# An antibody Fv against a Moraxella ExbD/TolR family protein

The surface we are looking at consists of a helix, a strand and the loops beside them, on an ExbD/TolR family protein from Moraxella atlantae. An antibody Fv covers it. Every structure and binding effect here comes from prediction rather than measurement.

The target sequence: MQISIDKNGQLFWDDTAITFAELDTRFAEQGRLAEPPTIQLCADQDSRYDTVAQVLATASQNQLTKIAFVNDL

The starting Fv: VH: EVQLVESGGGLVQPGGSLRLSCAASGFTFSSYPMHWVRQAPGKGLEWVARIDPDDGSTRYADSVKGRFTISADTSKNTAYLQMNSLRAEDTAVYYCAKLFPFENWYYFDVWGQGTLVTVSS VL: DIQMTQSPSSLSASVGDRVTITCRASQDIYHYYLDSLAWYQQKPGKAPKLLIYWAAFLQSGVPSRFSGSGSGTDFTLTISSLQPEDFATYYCQQGKSSPYTFGQGTKVEIK

Predicted starting complex, target first:
Amino acid sequence: MQISIDKNGQLFWDDTAITFAELDTRFAEQGRLAEPPTIQLCADQDSRYDTVAQVLATASQNQLTKIAFVNDL
Amino acid sequence: EVQLVESGGGLVQPGGSLRLSCAASGFTFSSYPMHWVRQAPGKGLEWVARIDPDDGSTRYADSVKGRFTISADTSKNTAYLQMNSLRAEDTAVYYCAKLFPFENWYYFDVWGQGTLVTVSS
Amino acid sequence: DIQMTQSPSSLSASVGDRVTITCRASQDIYHYYLDSLAWYQQKPGKAPKLLIYWAAFLQSGVPSRFSGSGSGTDFTLTISSLQPEDFATYYCQQGKSSPYTFGQGTKVEIK
Repeated sequence: MQISIDKNGQLFWDDTAITFAELDTRFAEQGRLAEPPTIQLCADQDSRYDTVAQVLATASQNQLTKIAFVNDL
Repeated sequence: EVQLVESGGGLVQPGGSLRLSCAASGFTFSSYPMHWVRQAPGKGLEWVARIDPDDGSTRYADSVKGRFTISADTSKNTAYLQMNSLRAEDTAVYYCAKLFPFENWYYFDVWGQGTLVTVSS
Repeated sequence: DIQMTQSPSSLSASVGDRVTITCRASQDIYHYYLDSLAWYQQKPGKAPKLLIYWAAFLQSGVPSRFSGSGSGTDFTLTISSLQPEDFATYYCQQGKSSPYTFGQGTKVEIK
């Protein structure tokens, strides 16, 4: 799946806008899979620090540790 | 629940050899690079070596390159540091450490208790 | 190699004081949208403990009186109200490229 962060800090799961609460729930479901997926992360340059870190922390808390950074938002 | 337990430290003469072990539990061993970090008495921390258990790739600090060999046995969840041609300056507590969950940044979130290696005549 | 320089080498402070420790990298340690800086606490006879990663993000279980700041090459660890259990040596560390280097350490003594 792809997680996108736009310049305003809005999260997207693939193309669908989500909240951090929804992100946590969906990551928990993915983390329980026998082979947890690689997260494709596409972040706007202007929103990188706090939001990127929070997304990654949420992923780690749900046993999702494989991250591929994608350049295009 | 994540644990790393080092063993194999001791007293050895210059030019001697030792093999350190790091037994890991509580995580998927093949998913995380394992590291050795050492600390000479009264001194700071020095990274020594890493191994990726899934493909066996390794990296070493220049101070130990050619003398130390890091390896892993995924069937035993154990990393090893073979130390050859030991010198007095290798005297240190040796810690094994687990890489932070994301391989993109090399921090160490879990450390073992350390094992002391003393190289002395 | 990226050199990490801490200041001060040691300090003494009273319980309740605000303490700051600085760390300077010899080159930019920004990597994948985040600064590749960690802070560790080490008490005598114990292994280091990760406090802060990505310059400012608190490891689980670390008290909120610890905070990190800075970017690029200049970073700061702050203890907002020093407690007796904070007697330790603190290390910064860059995680961008091998060799993954540590600062020389800052020893914090409680008066």

HC and LC mark the binder's heavy and light chains, each numbered sequentially rather than by an antibody scheme. At the outset, HC CDR-H3 lies across target Leu56, Ser60, Thr65, Ile67 and Phe69, while the LC loops cover target Ala43, Phe69 and the helix from Tyr49 to Leu56. Each variant is built on the incumbent, the best design so far, and compared with it.

## The helix and its neighboring strand

We begin with LC Asp35Glu + Phe57Leu, and binding is predicted to improve. In CDR-L1, Asp35 has no steady contact, whereas the longer Glu packs against target Tyr49 and makes a backbone hydrogen bond with it. In CDR-L2, Leu57 touches target Ala53 just as Phe does. The Tyr49 contact is a plausible cause, though neither swap is tested alone. Both are carried forward.

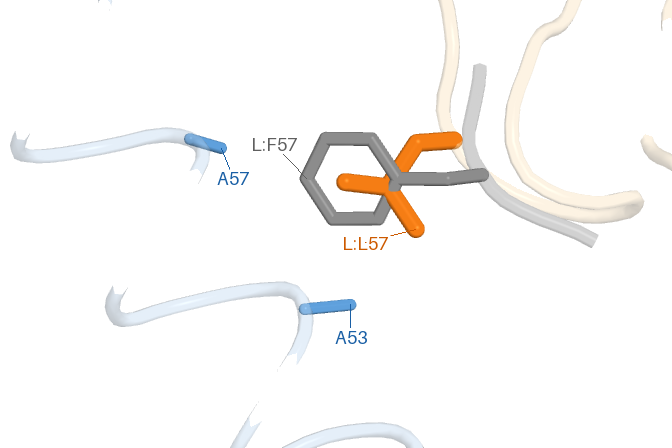
LC Phe57Leu near target Ala53 and Ala57, with the old side chain gray, the new one orange and target residues blue. These views use one predicted model apiece and draw its polar contacts as dashes; the discussion ignores those that don't recur across predictions.

HC Asn104Trp, in CDR-H3, has essentially no predicted effect. Asn only grazes target Ile67 and Phe69. Trp packs against Phe69 and hydrogen-bonds to the Ile67 backbone, and HC Tyr32 picks up target Thr65. The contacts don't explain why this brings no gain, and we keep Asn.

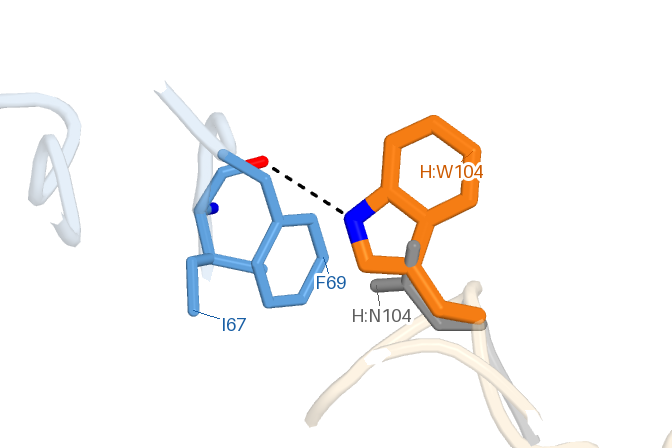
HC Asn104Trp beside target Ile67 and Phe69.

With LC Tyr33Leu, modelled binding is better. Leu gives up Tyr's packing and backbone hydrogen bond at target Ala43, but keeps target Val52 and Phe69. Perhaps a compact, branched side chain fits those nonpolar neighbors well enough to outweigh the loss. This becomes the incumbent.

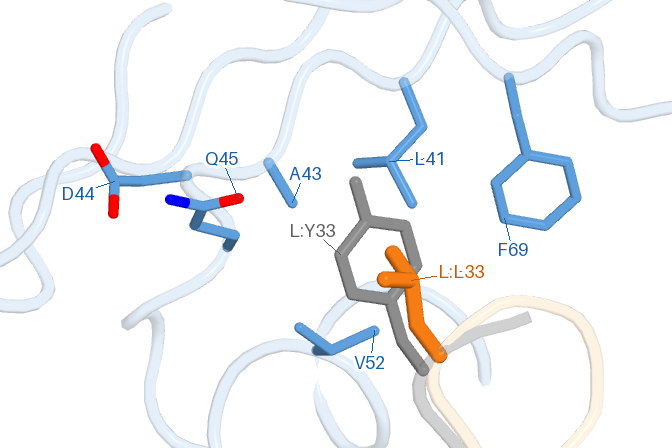
LC Tyr33Leu among target Ala43, Val52 and Phe69.

## CDR-H3 across the helix and strand

Against the incumbent, HC Trp105Val is probably a far weaker binder. Trp spans target Leu56 on the helix and Phe69 on the strand, a gap Val is presumably too short to bridge. The variant yields no reliable bound structure, so we cannot inspect its contacts.

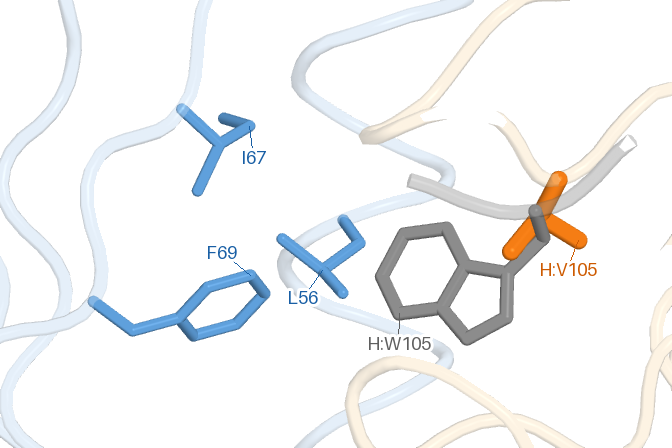
HC Trp105Val with target Leu56, Ile67 and Phe69.

Next comes HC Pro101Phe + LC Glu35Asp + LC Leu57Phe, and predicted binding falls sharply. Again, the Fv cannot be placed with confidence. Pro101 rests against target Ser60, where a bulky ring might crowd the interface or reshape the loop. But the LC swaps also undo our first step, so the blame cannot be assigned.

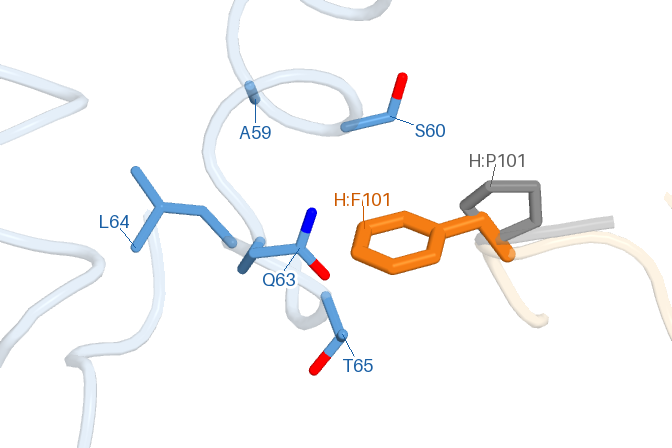
HC Pro101Phe near target Ser60, Leu64 and Thr65.

HC Pro101Ala + Trp105Phe is computed to be unfavorable. Ala barely reaches target Ser60, and Phe105 keeps target Phe69 but loses Leu56. LC Leu33 also slips off Phe69. New contacts, including a salt bridge from HC Asp54 to target Lys66, apparently don't compensate. Either smaller side chain could be responsible.

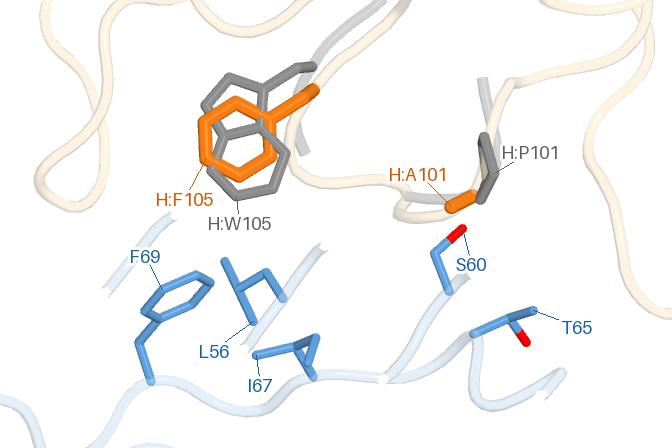
HC Trp105Phe + Pro101Ala with target Leu56, Ser60, Thr65 and Phe69.

Under HC Asn104Phe, predicted binding is better. A glancing polar residue becomes a ring packed against target Phe69, while LC Leu33 gains target Asp44 and LC Trp54 gains target Ala57. Since Trp at 104 brings no benefit, ring size or fit seems to matter beyond aromatic character. We carry Phe forward.

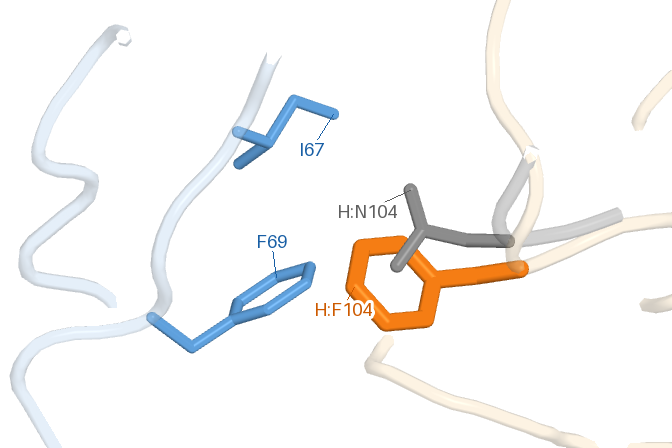
HC Asn104Phe beside target Ile67 and Phe69.

HC Leu99Asn + Phe100Leu + Tyr107Phe probably gives a stronger binder than the incumbent. None of these CDR-H3 positions steadily touches the target, before or after. Elsewhere, HC Phe102 gains target Lys66, while LC Trp54 and Leu57 lose target Ala57 and Ala53, respectively. The contacts offer no clear explanation, though the loop may settle differently. All three swaps are kept.

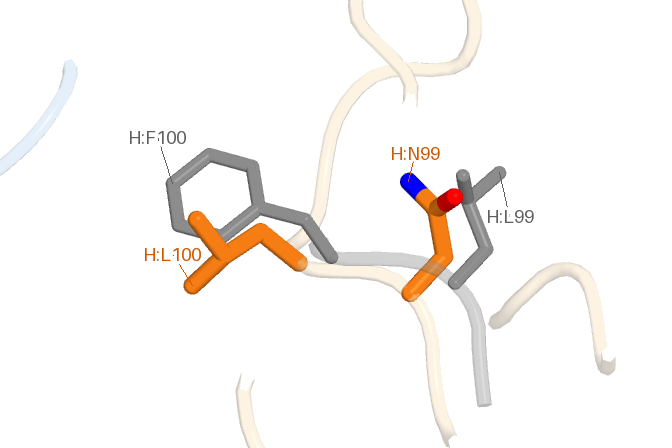
HC Phe100Leu + Leu99Asn, with no target residue close enough to draw.

## The CDR-L1 pocket and surrounding contacts

We now try LC Leu33Met, and predicted binding weakens. In this incumbent, Leu33 occupies a pocket lined by target Ala43, Asp44, Gln45, Val52, Phe69 and Leu73. Met retains only Ala43 and Val52. Both side chains are nonpolar, so Leu's branched shape is the likely difference.

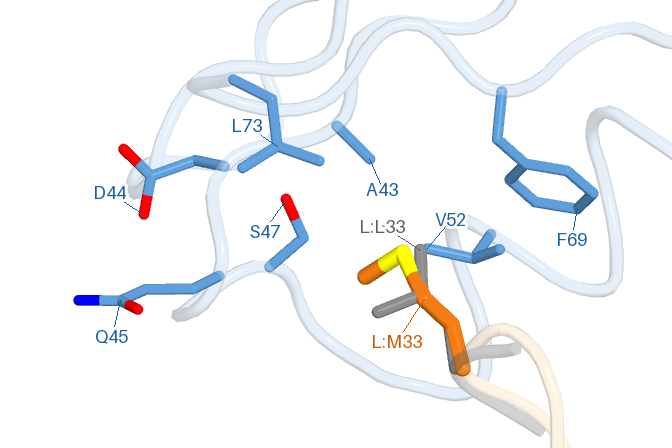
LC Leu33Met among target Ala43, Asp44, Gln45, Val52, Phe69 and Leu73.

HC Tyr32Ser + HC Asp54Ser + LC Leu33Trp is modelled as strongly unfavorable. The serines give up CDR-H1 packing on target Thr65 and the CDR-H2 salt bridge to target Lys66. HC Pro101 and Phe102 lose contacts nearby. In the pocket, Trp misses target Val52 and Leu73. Both ends of the interface suffer, and we cannot separate the costs.

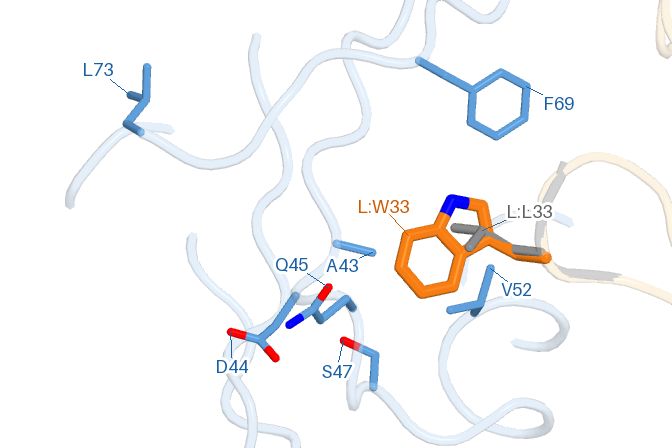
LC Leu33Trp among target Ala43, Gln45, Val52, Phe69 and Leu73.

With HC Phe104Met + LC Leu33Tyr, computed binding is much worse. Met keeps Phe's partners, target Ile67 and Phe69, although HC Trp105 loses Ile67. Tyr restores the hydrogen bond to the target Ala43 backbone but misses Asp44, Gln45 and Leu73. That fits the earlier preference for Leu, though Met may contribute.

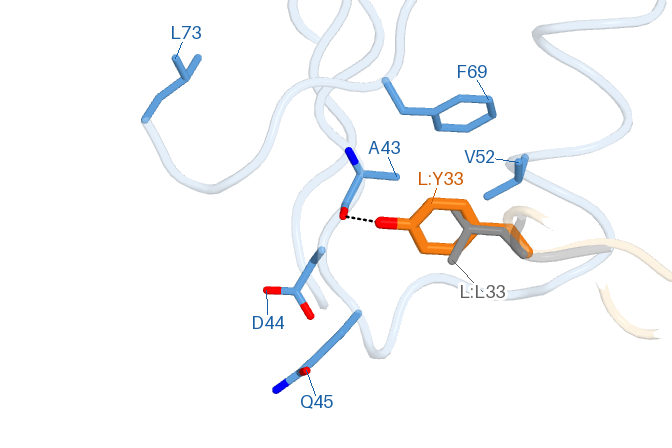
LC Leu33Tyr with target Ala43, Asp44, Gln45, Val52 and Phe69.

LC Leu33Tyr + Tyr53Asp is probably a far weaker binder than the incumbent. Tyr33 makes the same trade of packing for a hydrogen bond. Framework Tyr53 only brushes target Ala57, and Asp has no steady contact. Tyr33 is the common suspect in these two variants, but the new charge may also cost something.

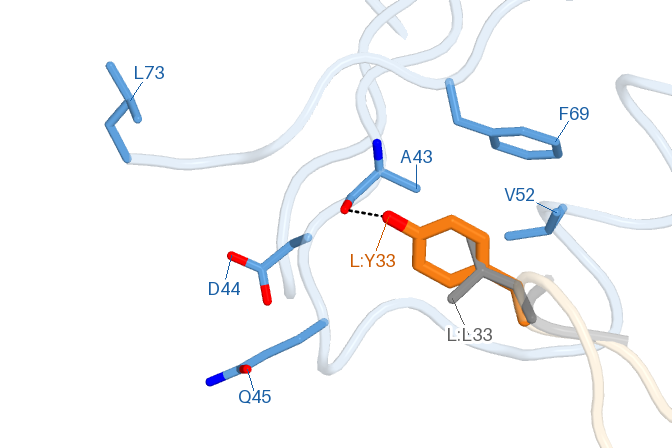
LC Leu33Tyr in this variant, near target Ala43, Val52, Phe69 and Leu73.

The pair HC Phe104Ile + LC Ala55Asn lowers predicted binding. Ile keeps target Phe69 but loses Ile67, as does HC Trp105, and LC Leu33 loses target Ala43 and Asp44. LC position 55, in CDR-L2, grazes target Tyr49 either way. Losing the flat ring may loosen the packing, though that swap is not isolated.

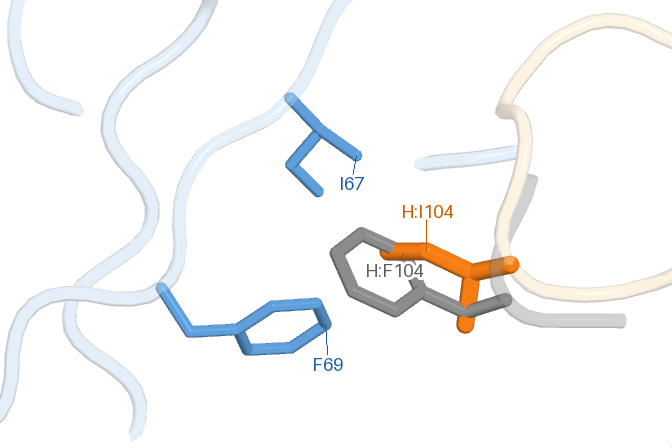
HC Phe104Ile beside target Ile67 and Phe69.

HC Tyr32Leu + HC Pro101Ala + LC Leu33Gly is predicted to be very unfavorable. Leu32 still packs on target Thr65, but Ala101 only skims target Ser60 and Thr65. Gly, having no side chain, vacates the pocket, which is plausibly the largest cost. Gains elsewhere, including a salt bridge from HC Glu103 to target Lys66, don't rescue the variant.

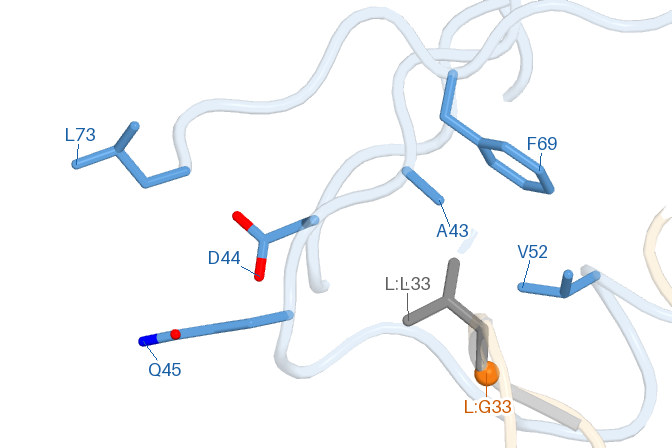
LC Leu33Gly with target Ala43, Asp44, Gln45, Val52, Phe69 and Leu73.

## CDR-H1 and the helix face

Under HC Pro33Ala, modelled binding is about the same. Neither residue at this CDR-H1 position steadily contacts the target, which may explain the tolerance. The incumbent stays.

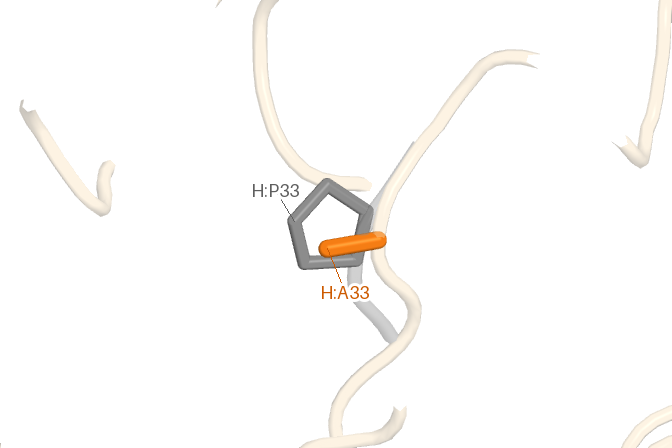
HC Pro33Ala, with no target residue near enough to draw.

HC Phe102Glu + LC Glu35Tyr + LC Trp54Phe is probably a weaker binder than the incumbent. Glu102 keeps target Leu56 and hydrogen-bonds to Ser60, but abandons Thr65, Lys66 and Ile67. Both LC positions keep their backbone hydrogen bonds with target Tyr49, yet Phe54 loses Leu56. HC Trp105 also loses target Ile67 and Phe69. A charge amid nonpolar packing is a plausible culprit, as is the smaller ring at LC 54.

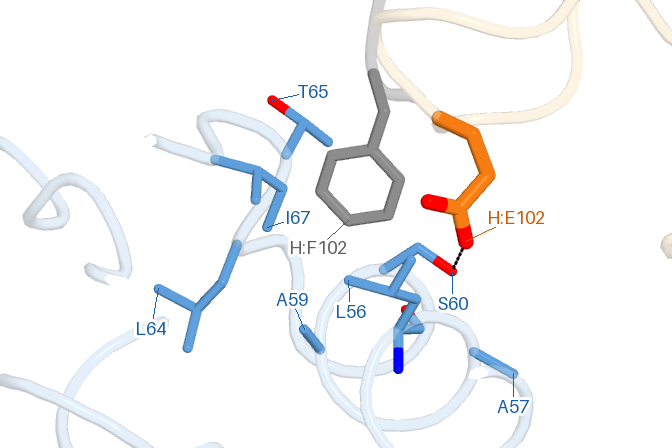
HC Phe102Glu among target Leu56, Ser60, Thr65 and Ile67.

## What this surface asks of a binder

The best design overall carries LC Tyr33Leu + Asp35Glu + Phe57Leu and HC Leu99Asn + Phe100Leu + Asn104Phe + Tyr107Phe. It is predicted to bind far better than the starting Fv, with a confidently modelled interface.

Its sequence: VH: EVQLVESGGGLVQPGGSLRLSCAASGFTFSSYPMHWVRQAPGKGLEWVARIDPDDGSTRYADSVKGRFTISADTSKNTAYLQMNSLRAEDTAVYYCAKNLPFEFWYFFDVWGQGTLVTVSS VL: DIQMTQSPSSLSASVGDRVTITCRASQDIYHYLLESLAWYQQKPGKAPKLLIYWAALLQSGVPSRFSGSGSGTDFTLTISSLQPEDFATYYCQQGKSSPYTFGQGTKVEIK

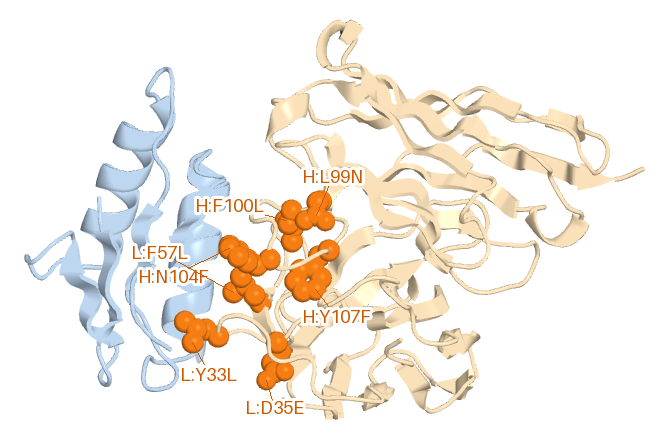
The whole final complex, with the target pale blue, the binder pale orange and side chains that differ from the start as orange spheres.

The predictions favor close nonpolar packing over target Leu56, Ile67 and Phe69. HC Trp105 spans all three, HC Phe104 covers the strand pair, and HC Phe102 and LC Trp54 share Leu56. In the pocket between target Ala43, Val52 and Phe69, they favor a branched Leu at LC 33 over Met or Tyr.

Around that core, the favored design sets LC Glu35 against target Tyr49, HC Pro101 against Ser60 and Thr65, HC Tyr32 against Thr65, and HC Asp54 opposite Lys66. Support for each is less direct, because these positions change only alongside others.

The predictions argue against shrinking HC Trp105 and, less cleanly, against emptying or overfilling the LC 33 pocket or putting charge at HC 102. On this surface, they give little reason to trade well-fitted packing for an extra hydrogen bond.